# A minibinder against malonate decarboxylase holo-[acyl-carrier-protein] synthase

The target was malonate decarboxylase holo-[acyl-carrier-protein] synthase from Verrucomicrobiota. Its site consisted mainly of β-strands bearing both nonpolar and charged side chains, bordered by arginine-rich loops.

Target sequence: MTRRTPAPLSVTSVAVARLPRQSSTKSGADVFRRHAFVRLAENAWREATPEGGDIEVLREWLAHGRPLIVRRPCLSDDGLEAYLGLALPGKKRMAFRVPLASVKSIEAPPIWDGKGTHNPGFVFRLYGSRAWGLLTGLLYVTPDSDLDLLVDIDSPAEWESFLSADLRLPDELRVDLEVIFGGDASFSWREYLGPAEDILIKSNRRVWLERKDQLATLFT

The starting binder had 66 residues in three helices: MSEKAKRDVRIARHVKKILLNSGEYQPDEELLEIIAEVLHEYLKKNGLAKDEEFDEILKLVREEVG

Modelled complex:
Amino acid sequence: MTRRTPAPLSVTSVAVARLPRQSSTKSGADVFRRHAFVRLAENAWREATPEGGDIEVLREWLAHGRPLIVRRPCLSDDGLEAYLGLALPGKKRMAFRVPLASVKSIEAPPIWDGKGTHNPGFVFRLYGSRAWGLLTGLLYVTPDSDLDLLVDIDSPAEWESFLSADLRLPDELRVDLEVIFGGDASFSWREYLGPAEDILIKSNRRVWLERKDQLATLFT
Amino acid sequence: MSEKAKRDVRIARHVKKILLNSGEYQPDEELLEIIAEVLHEYLKKNGLAKDEEFDEILKLVREEVG
Repeated sequence: MTRRTPAPLSVTSVAVARLPRQSSTKSGADVFRRHAFVRLAENAWREATPEGGDIEVLREWLAHGRPLIVRRPCLSDDGLEAYLGLALPGKKRMAFRVPLASVKSIEAPPIWDGKGTHNPGFVFRLYGSRAWGLLTGLLYVTPDSDLDLLVDIDSPAEWESFLSADLRLPDELRVDLEVIFGGDASFSWREYLGPAEDILIKSNRRVWLERKDQLATLFT
Repeated sequence: MSEKAKRDVRIARHVKKILLNSGEYQPDEELLEIIAEVLHEYLKKNGLAKDEEFDEILKLVREEVG
């Protein structure tokens, strides 16, 4: 279990290291990764800059100990701020920038407990409404909510195992699975299974097109 | 519009459709900037654009895809 004291330095290092080399880390270093949740100091709203968000909503959010999600930095980002968001029930989203010093921790999304399924060798994590529901205690999930899942694949061997796996995912829900590689970059499993030769890769700082037949070279 | 520009716009529109269909993005200026980044990187990878051409590509995306 990770100790609680490394966050100040690693958070600073993570923010500085968000430049083009973030996807190369193999150690699971604390970087602002796509889908990561971020906890702020309770008083961080005082130094937050809204980008379509509401500071009073942020203040109440933090008072309840709720996390934010990493958001893509704008093109003019100078590496000195964290770009974060929150989602309210009812699909309202708010965005903020905060000084890096306001960040207390960066956390992986919650593990999916997989009730009624068994997928040995792979850990799935929640994103979207189900993740927000668990993390906040608020009501996000409806009977029609998708099952939004993430799986982290960190090597060519794991990718080969994943491709050959007989995955057991619920078929009564729409499952939106993203495959994460390099700790930050991801692509849609549904898009991968589709006919296009190029698929869209998304990371915290970059979105780009990659050929399917070159994906194995990206699992480092 | 030139054949080069038509190709570029077609790629940009495809990227826009994928991004909007994900439900993660809104049709705003940030989306256009992302599309322009994707297009610019794609063209550079294929030897069809230079680093210095980002602003020109963003202008095209704003005008034709926005």

All structures and outcomes described here were computed, and none was confirmed by experiment. Each step made substitutions in the working design, meaning the best binder so far, and was compared with it. Substitutions were carried forward only where stated.

## Helix 2 and the target's strands

Step 1 made S22→N/E30→K. Binder S22, at the end of helix 1, had only grazed target K202, and E30 in helix 2 had grazed target R72. Predicted affinity fell sharply, and the variant could not be placed on the target with confidence. A lysine near R72 may have been repelled, but the two substitutions were not separated.

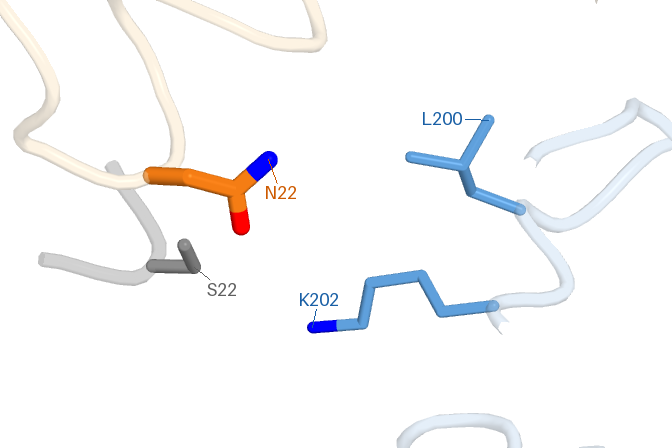
S22→N laid onto the earlier pose near target L200 and K202, with the old side chain in gray, the new one in orange and target residues in blue. The close-ups each come from a single predicted structure, whose polar contacts are dashed; the text counts only contacts that most of the models share.

Step 2, V38→G/Y42→V, changed two helix 2 residues. V38 had rested against target L200, V207, W208 and L209, and binder Y42 against L209. The pair was computed to be strongly unfavorable, leaving no reliable binding arrangement. The smaller residues probably covered too little of the nonpolar strand surface, and glycine may also have loosened the helix.

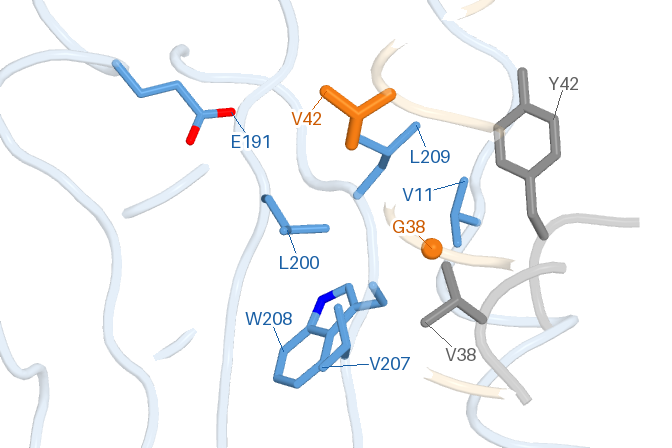
V38→G/Y42→V beside target L200, V207, W208 and L209.

In step 3, E37→V replaced a helix 2 glutamate that formed a salt bridge with target R72. The variant was predicted to bind much worse, and its placement became uncertain. Valine cannot pair with arginine, and its β-branched shape is less suited to a helix; either could have mattered.

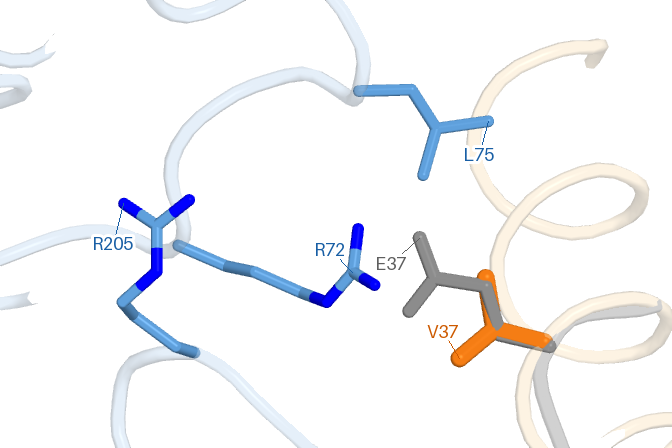
E37→V laid onto the earlier pose, with target R72, L75 and R205.

Step 4 made I34→L in helix 2, where the isoleucine lay against target R72 and V207. Predicted affinity rose greatly, and this became the working design. The binder shifted, with L34 keeping the contact to target V207 but not R72, while binder Y25 eased away from target K202. The contacts alone did not explain the gain. Leucine branches farther from the backbone and favors helices, so it may have let helix 2 settle more comfortably.

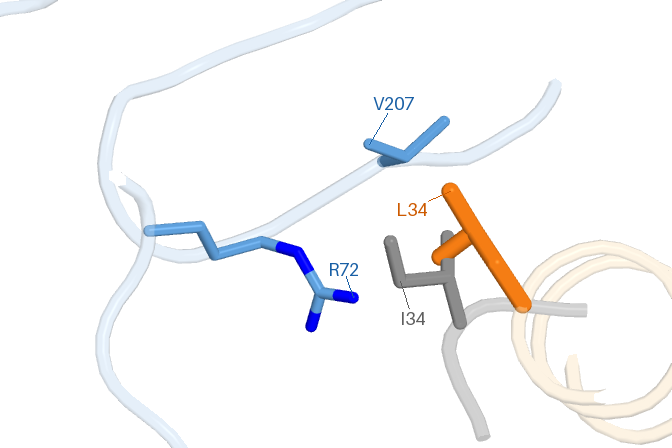
I34→L between target R72 and V207.

## The connecting loop and its neighbors

Step 5 combined E24→H/L34→F/K45→L. Binder E24, in the loop joining helices 1 and 2, had salt bridges to target R34 and K202 and a backbone hydrogen bond to R93, and lay near the like-charged E178. Binder L34 touched target V207, while K45 only brushed target W208, L209 and E210. The result was expected to be a far weaker binder, with no dependable model of the complex. Lost salt bridges and crowding by the phenyl ring were both plausible causes.

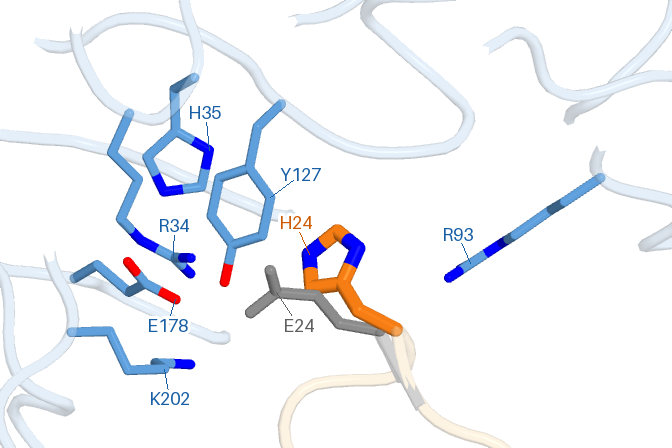
E24→H laid onto the earlier pose, near target R34, R93, E178 and K202.

Step 6 was Y25→F, at a loop tyrosine in marginal contact with target R93, K202 and V207. It was computed to be highly unfavorable, and no convincing placement emerged. Only a hydroxyl had been removed, and the tyrosine's light contacts offered no clear explanation.

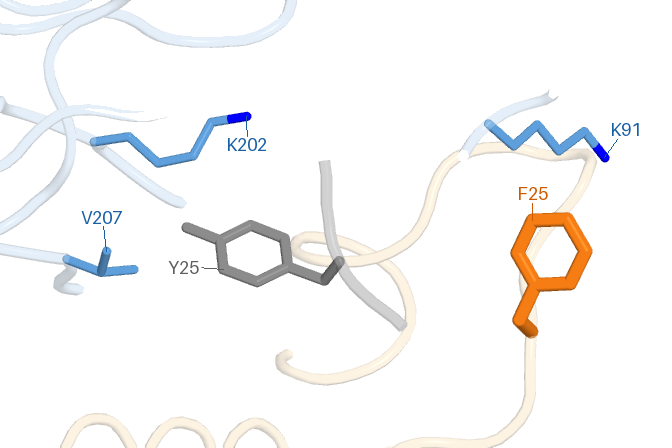
Y25→F laid onto the earlier pose, with target K91, K202 and V207.

In step 7, E29→K reversed the charge of a helix 2 residue that had no persistent target contact. Predicted affinity dropped steeply, and the binder's position was left unresolved. No lost contact accounted for this, although added positive charge may have been unwelcome near an arginine-rich site.

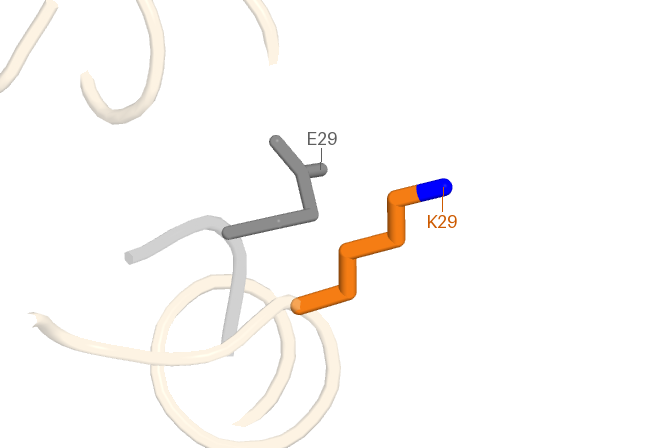
E29→K laid onto the earlier pose, with no target residue close enough to draw.

Step 8 made Y25→F/Q26→L/K59→E. The tyrosine had skimmed target R93, K202 and V207, while binder Q26 in the loop and K59 in helix 3 had no regular partner. The combination was predicted to bind better, and all three substitutions entered the working design.

The binder moved, and F25 nestled among target I69, R71, G85, L86 and R93. Binder L19 gained contacts with target K202 and V207. Binder E24 traded its salt bridge with target K202 for one with R72 and left the vicinity of E178. Aliphatic side chains and arginine stems plausibly suited a phenyl ring, yet Y25→F alone had been unfavorable. The gain therefore appeared to depend on binder L26, E59 or both, although neither held a steady contact.

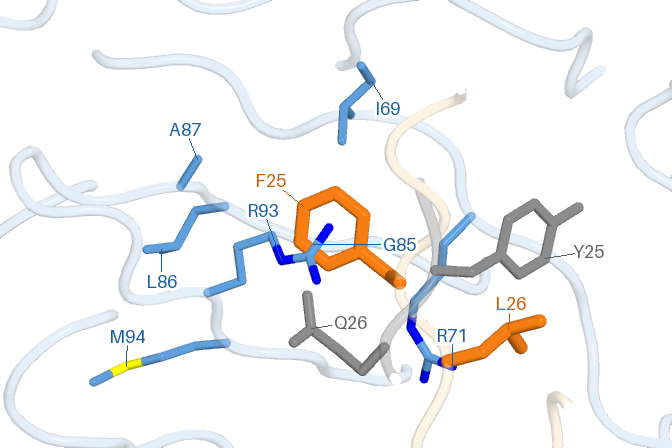
Y25→F/Q26→L, with the old binder laid onto the new pose near target I69, R71, G85, L86 and R93.

Step 9, D28→E, lengthened an acidic side chain early in helix 2 that did not consistently reach the target. Predicted affinity was essentially unchanged, and the working design kept D28. The glutamate found no partner either, though binder E30 gained a hydrogen bond to the backbone of target L75. Keeping the same charge away from the interface probably made the exchange neutral.

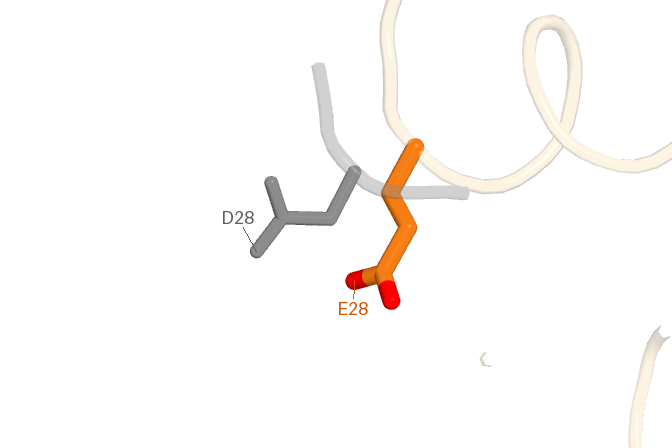
D28→E, with no target residue near enough to be shown.

## Helices 1 and 2 over the strand surface

Step 10 introduced V38→L where the valine met target V207, W208 and L209. The variant was expected to be a much weaker binder and lacked a trustworthy placement. Leucine is also nonpolar, so the likely difficulty was its longer reach in a closely fitted spot.

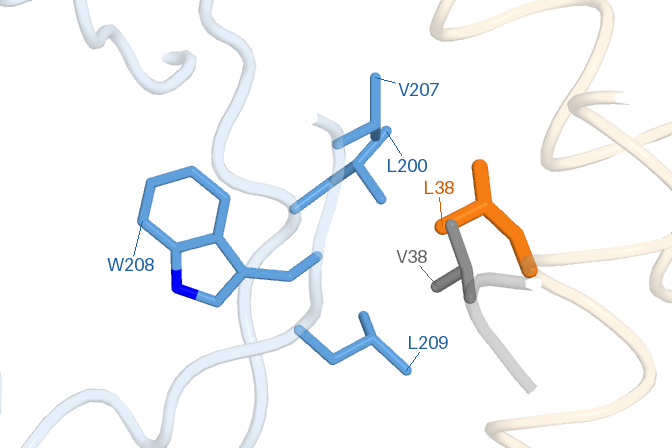
V38→L facing target L200, V207, W208 and L209.

Step 11 paired V15→Y/S22→N in helix 1. V15 had leaned on target L200 and L209, and binder S22 had lightly touched target R34 and K202. Predicted affinity fell a long way. Y15 kept the same partners and N22 made only glancing contacts, but the binder shifted. Its V38 left target W208 and L209 for L200, and its G23 lost a backbone hydrogen bond to target R93. The bulky tyrosine may have displaced the helices, although S22→N, also present in step 1, could have contributed.

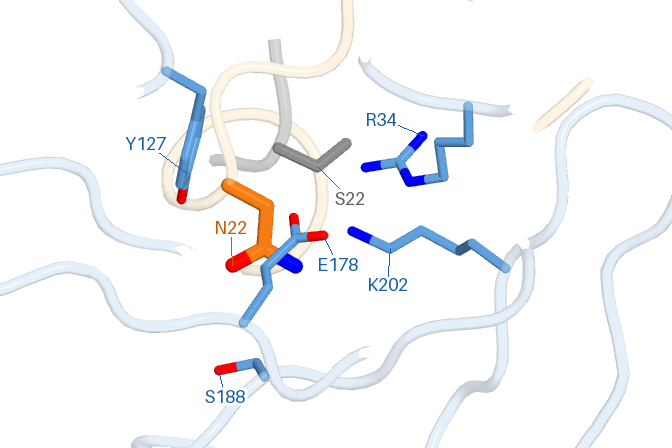
S22→N near target R34, Y127, E178, S188 and K202.

In step 12, L19→R changed a helix 1 leucine seated on target L200, K202 and V207. This was computed to be very unfavorable, and no bound arrangement could be trusted. Arginine probably suffered from bringing a charge onto nonpolar surface, next to a lysine of the same sign.

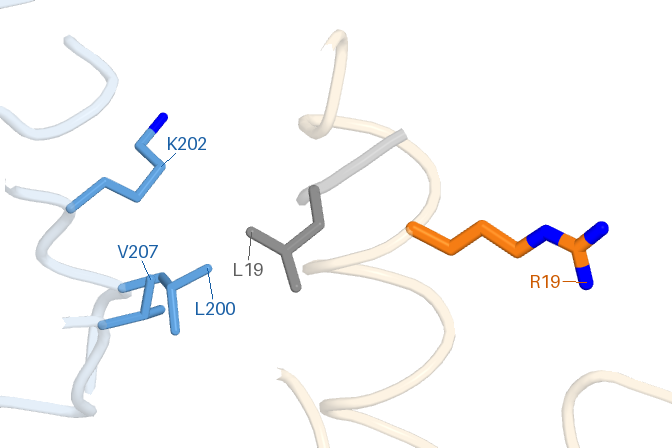
L19→R laid onto the earlier pose, with target L200, K202 and V207.

Step 13 made L19→Y/V38→I/K45→G. Binder L19 had contacted target L200, K202 and V207, binder V38 had covered target V207 through L209, and binder K45 had a salt bridge to target E210. The variant was predicted to bind far worse. In the shifted complex, Y19 retained target L200 and V207, I38 kept the valine's partners, and G45 made no lasting contact. The missing salt bridge, a flexible glycine in helix 2 or the added bulk could each have been responsible.

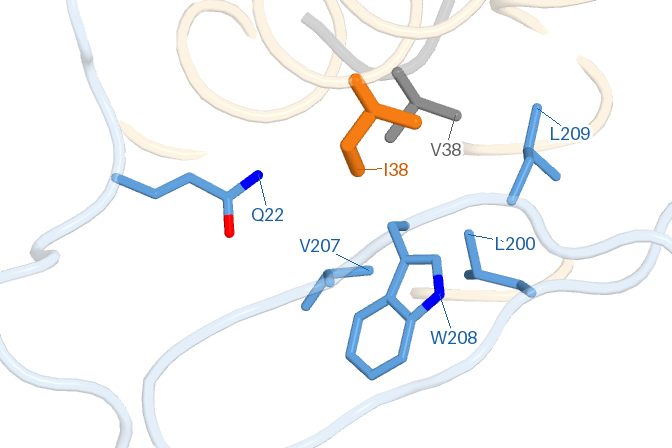
V38→I beside target L200, V207, W208 and L209.

Step 14 was L19→K/N21→D, changing the leucine on target L200, K202 and V207 along with a helix 1 asparagine that had no stable contact. Predicted affinity fell heavily, and the complex was poorly defined. As with arginine, a positive charge at binder position 19 was the likely problem, though the aspartate was not tested alone.

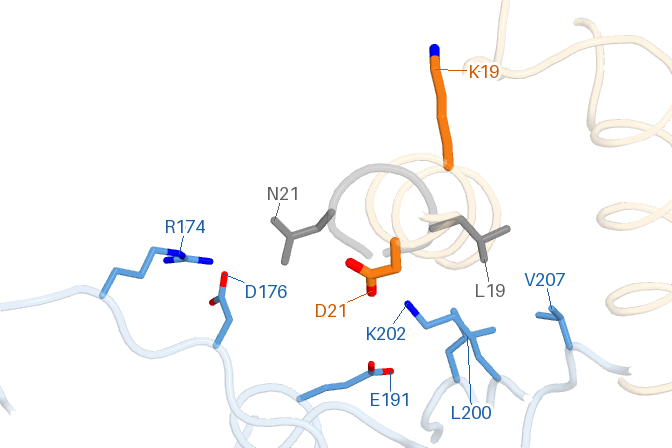
L19→K/N21→D with target E191, L200, K202 and V207 among the surrounding residues.

## The charged rim of the site

Step 15, E24→A, shortened the loop glutamate that bridged to target R34 and R72 and made a backbone hydrogen bond to R93. The outcome was a much weaker predicted binder. A24 merely grazed target R93, and the binder moved: its L19 lost target K202 and V207, and its F25 lost target I69. A new salt bridge from binder E37 to target R72 did not compensate. E24 seemed to hold the loop, and with it the nearby packing, in position.

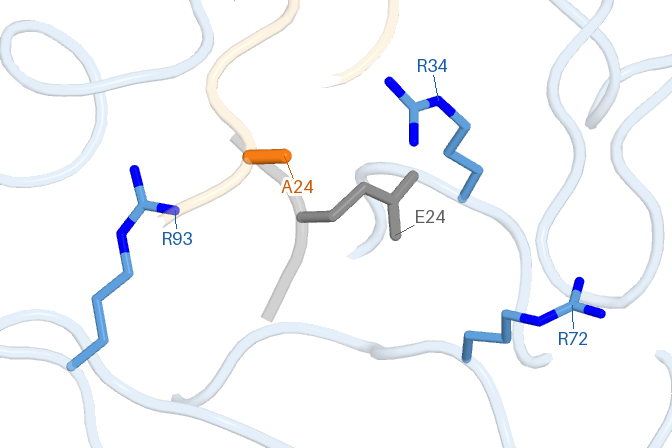
E24→A with target R34, R72 and R93.

Step 16 made V15→I/E24→Q, at the valine lying on target L200 and L209 and the glutamate paired with target R34 and R72. Together they were computed to be strongly unfavorable. I15 kept both contacts and Q24 kept the backbone hydrogen bond to target R93, but both salt bridges disappeared, while binder E37 again picked up target R72. Since glutamine is close to glutamate in size, this suggested that the charge mattered, although a cost from isoleucine was not excluded.

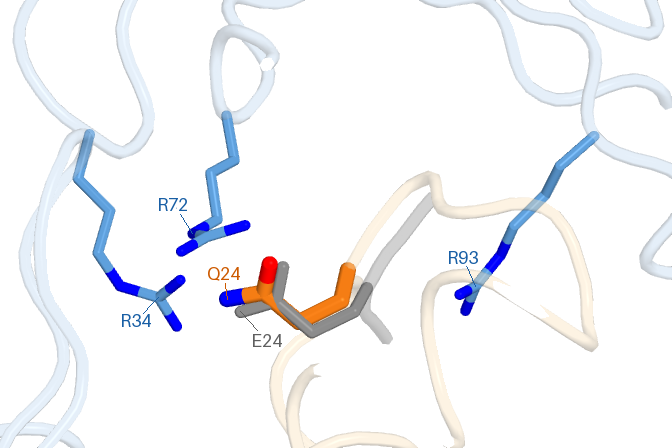
E24→Q with target R34, R72 and R93.

Step 17 combined I18→E/E33→I. I18 in helix 1 had lain against target E191 and L200, whereas E33 in helix 2 had no consistent contact. Predicted affinity rose, and both substitutions were kept. I33 reached target L75, and E18 retained its predecessor's partners despite bringing like charge close to target E191. Binder L19 lost its contact with target K202. The new nonpolar contact may have outweighed the repulsion, but neither substitution was isolated.

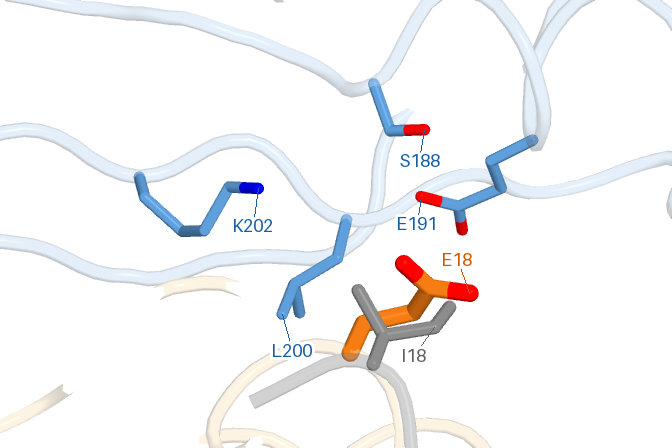
I18→E near target S188, E191, L200 and K202.

## The interface as a whole

The best design came from step 17. It carried I18→E/Y25→F/Q26→L/E33→I/I34→L/K59→E and was predicted to bind far better than the starting binder, with a confidently modelled interface.

Final sequence: MSEKAKRDVRIARHVKKELLNSGEFLPDEELLILIAEVLHEYLKKNGLAKDEEFDEILELVREEVG

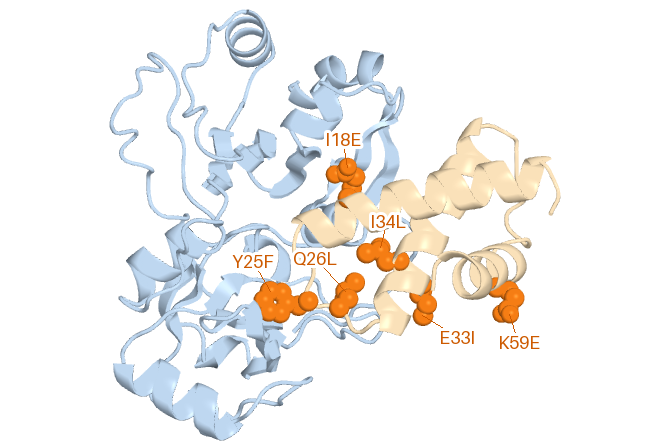
The final complex, with the target in pale blue, the binder in pale orange and side chains that differ from the start as orange spheres.

The predictions favored aliphatic side chains of modest size over the target's strand surface at L200 and V207 through L209. These were valine at binder positions 15 and 38 and leucine at 19 and 34, with L34 the only gain traced to a single substitution. At the edge of this patch, binder H14, Y42 and K45 made hydrogen bonds to target E191, D198 and the L209 backbone, respectively.

In the binder's loop, the predictions favored glutamate at 24, between target R34 and R72, supported by backbone hydrogen bonds from binder positions 23 and 24 to target R93. Phenylalanine at 25 suited the pocket around target I69 and L86, but only when accompanied by Q26→L/K59→E. Isoleucine at 33 against target L75 was likewise favored as part of a pair, with I18→E.

The changes to avoid, by these predictions, were neutralizing binder E24, placing a positive charge at 19 or 29, and making V38→L or, in the starting design, E37→V. Lysine at 30, aromatic rings at 15, 19 or 34, and glycine in helix 2 also appeared unfavorable, though each was seen only alongside other substitutions.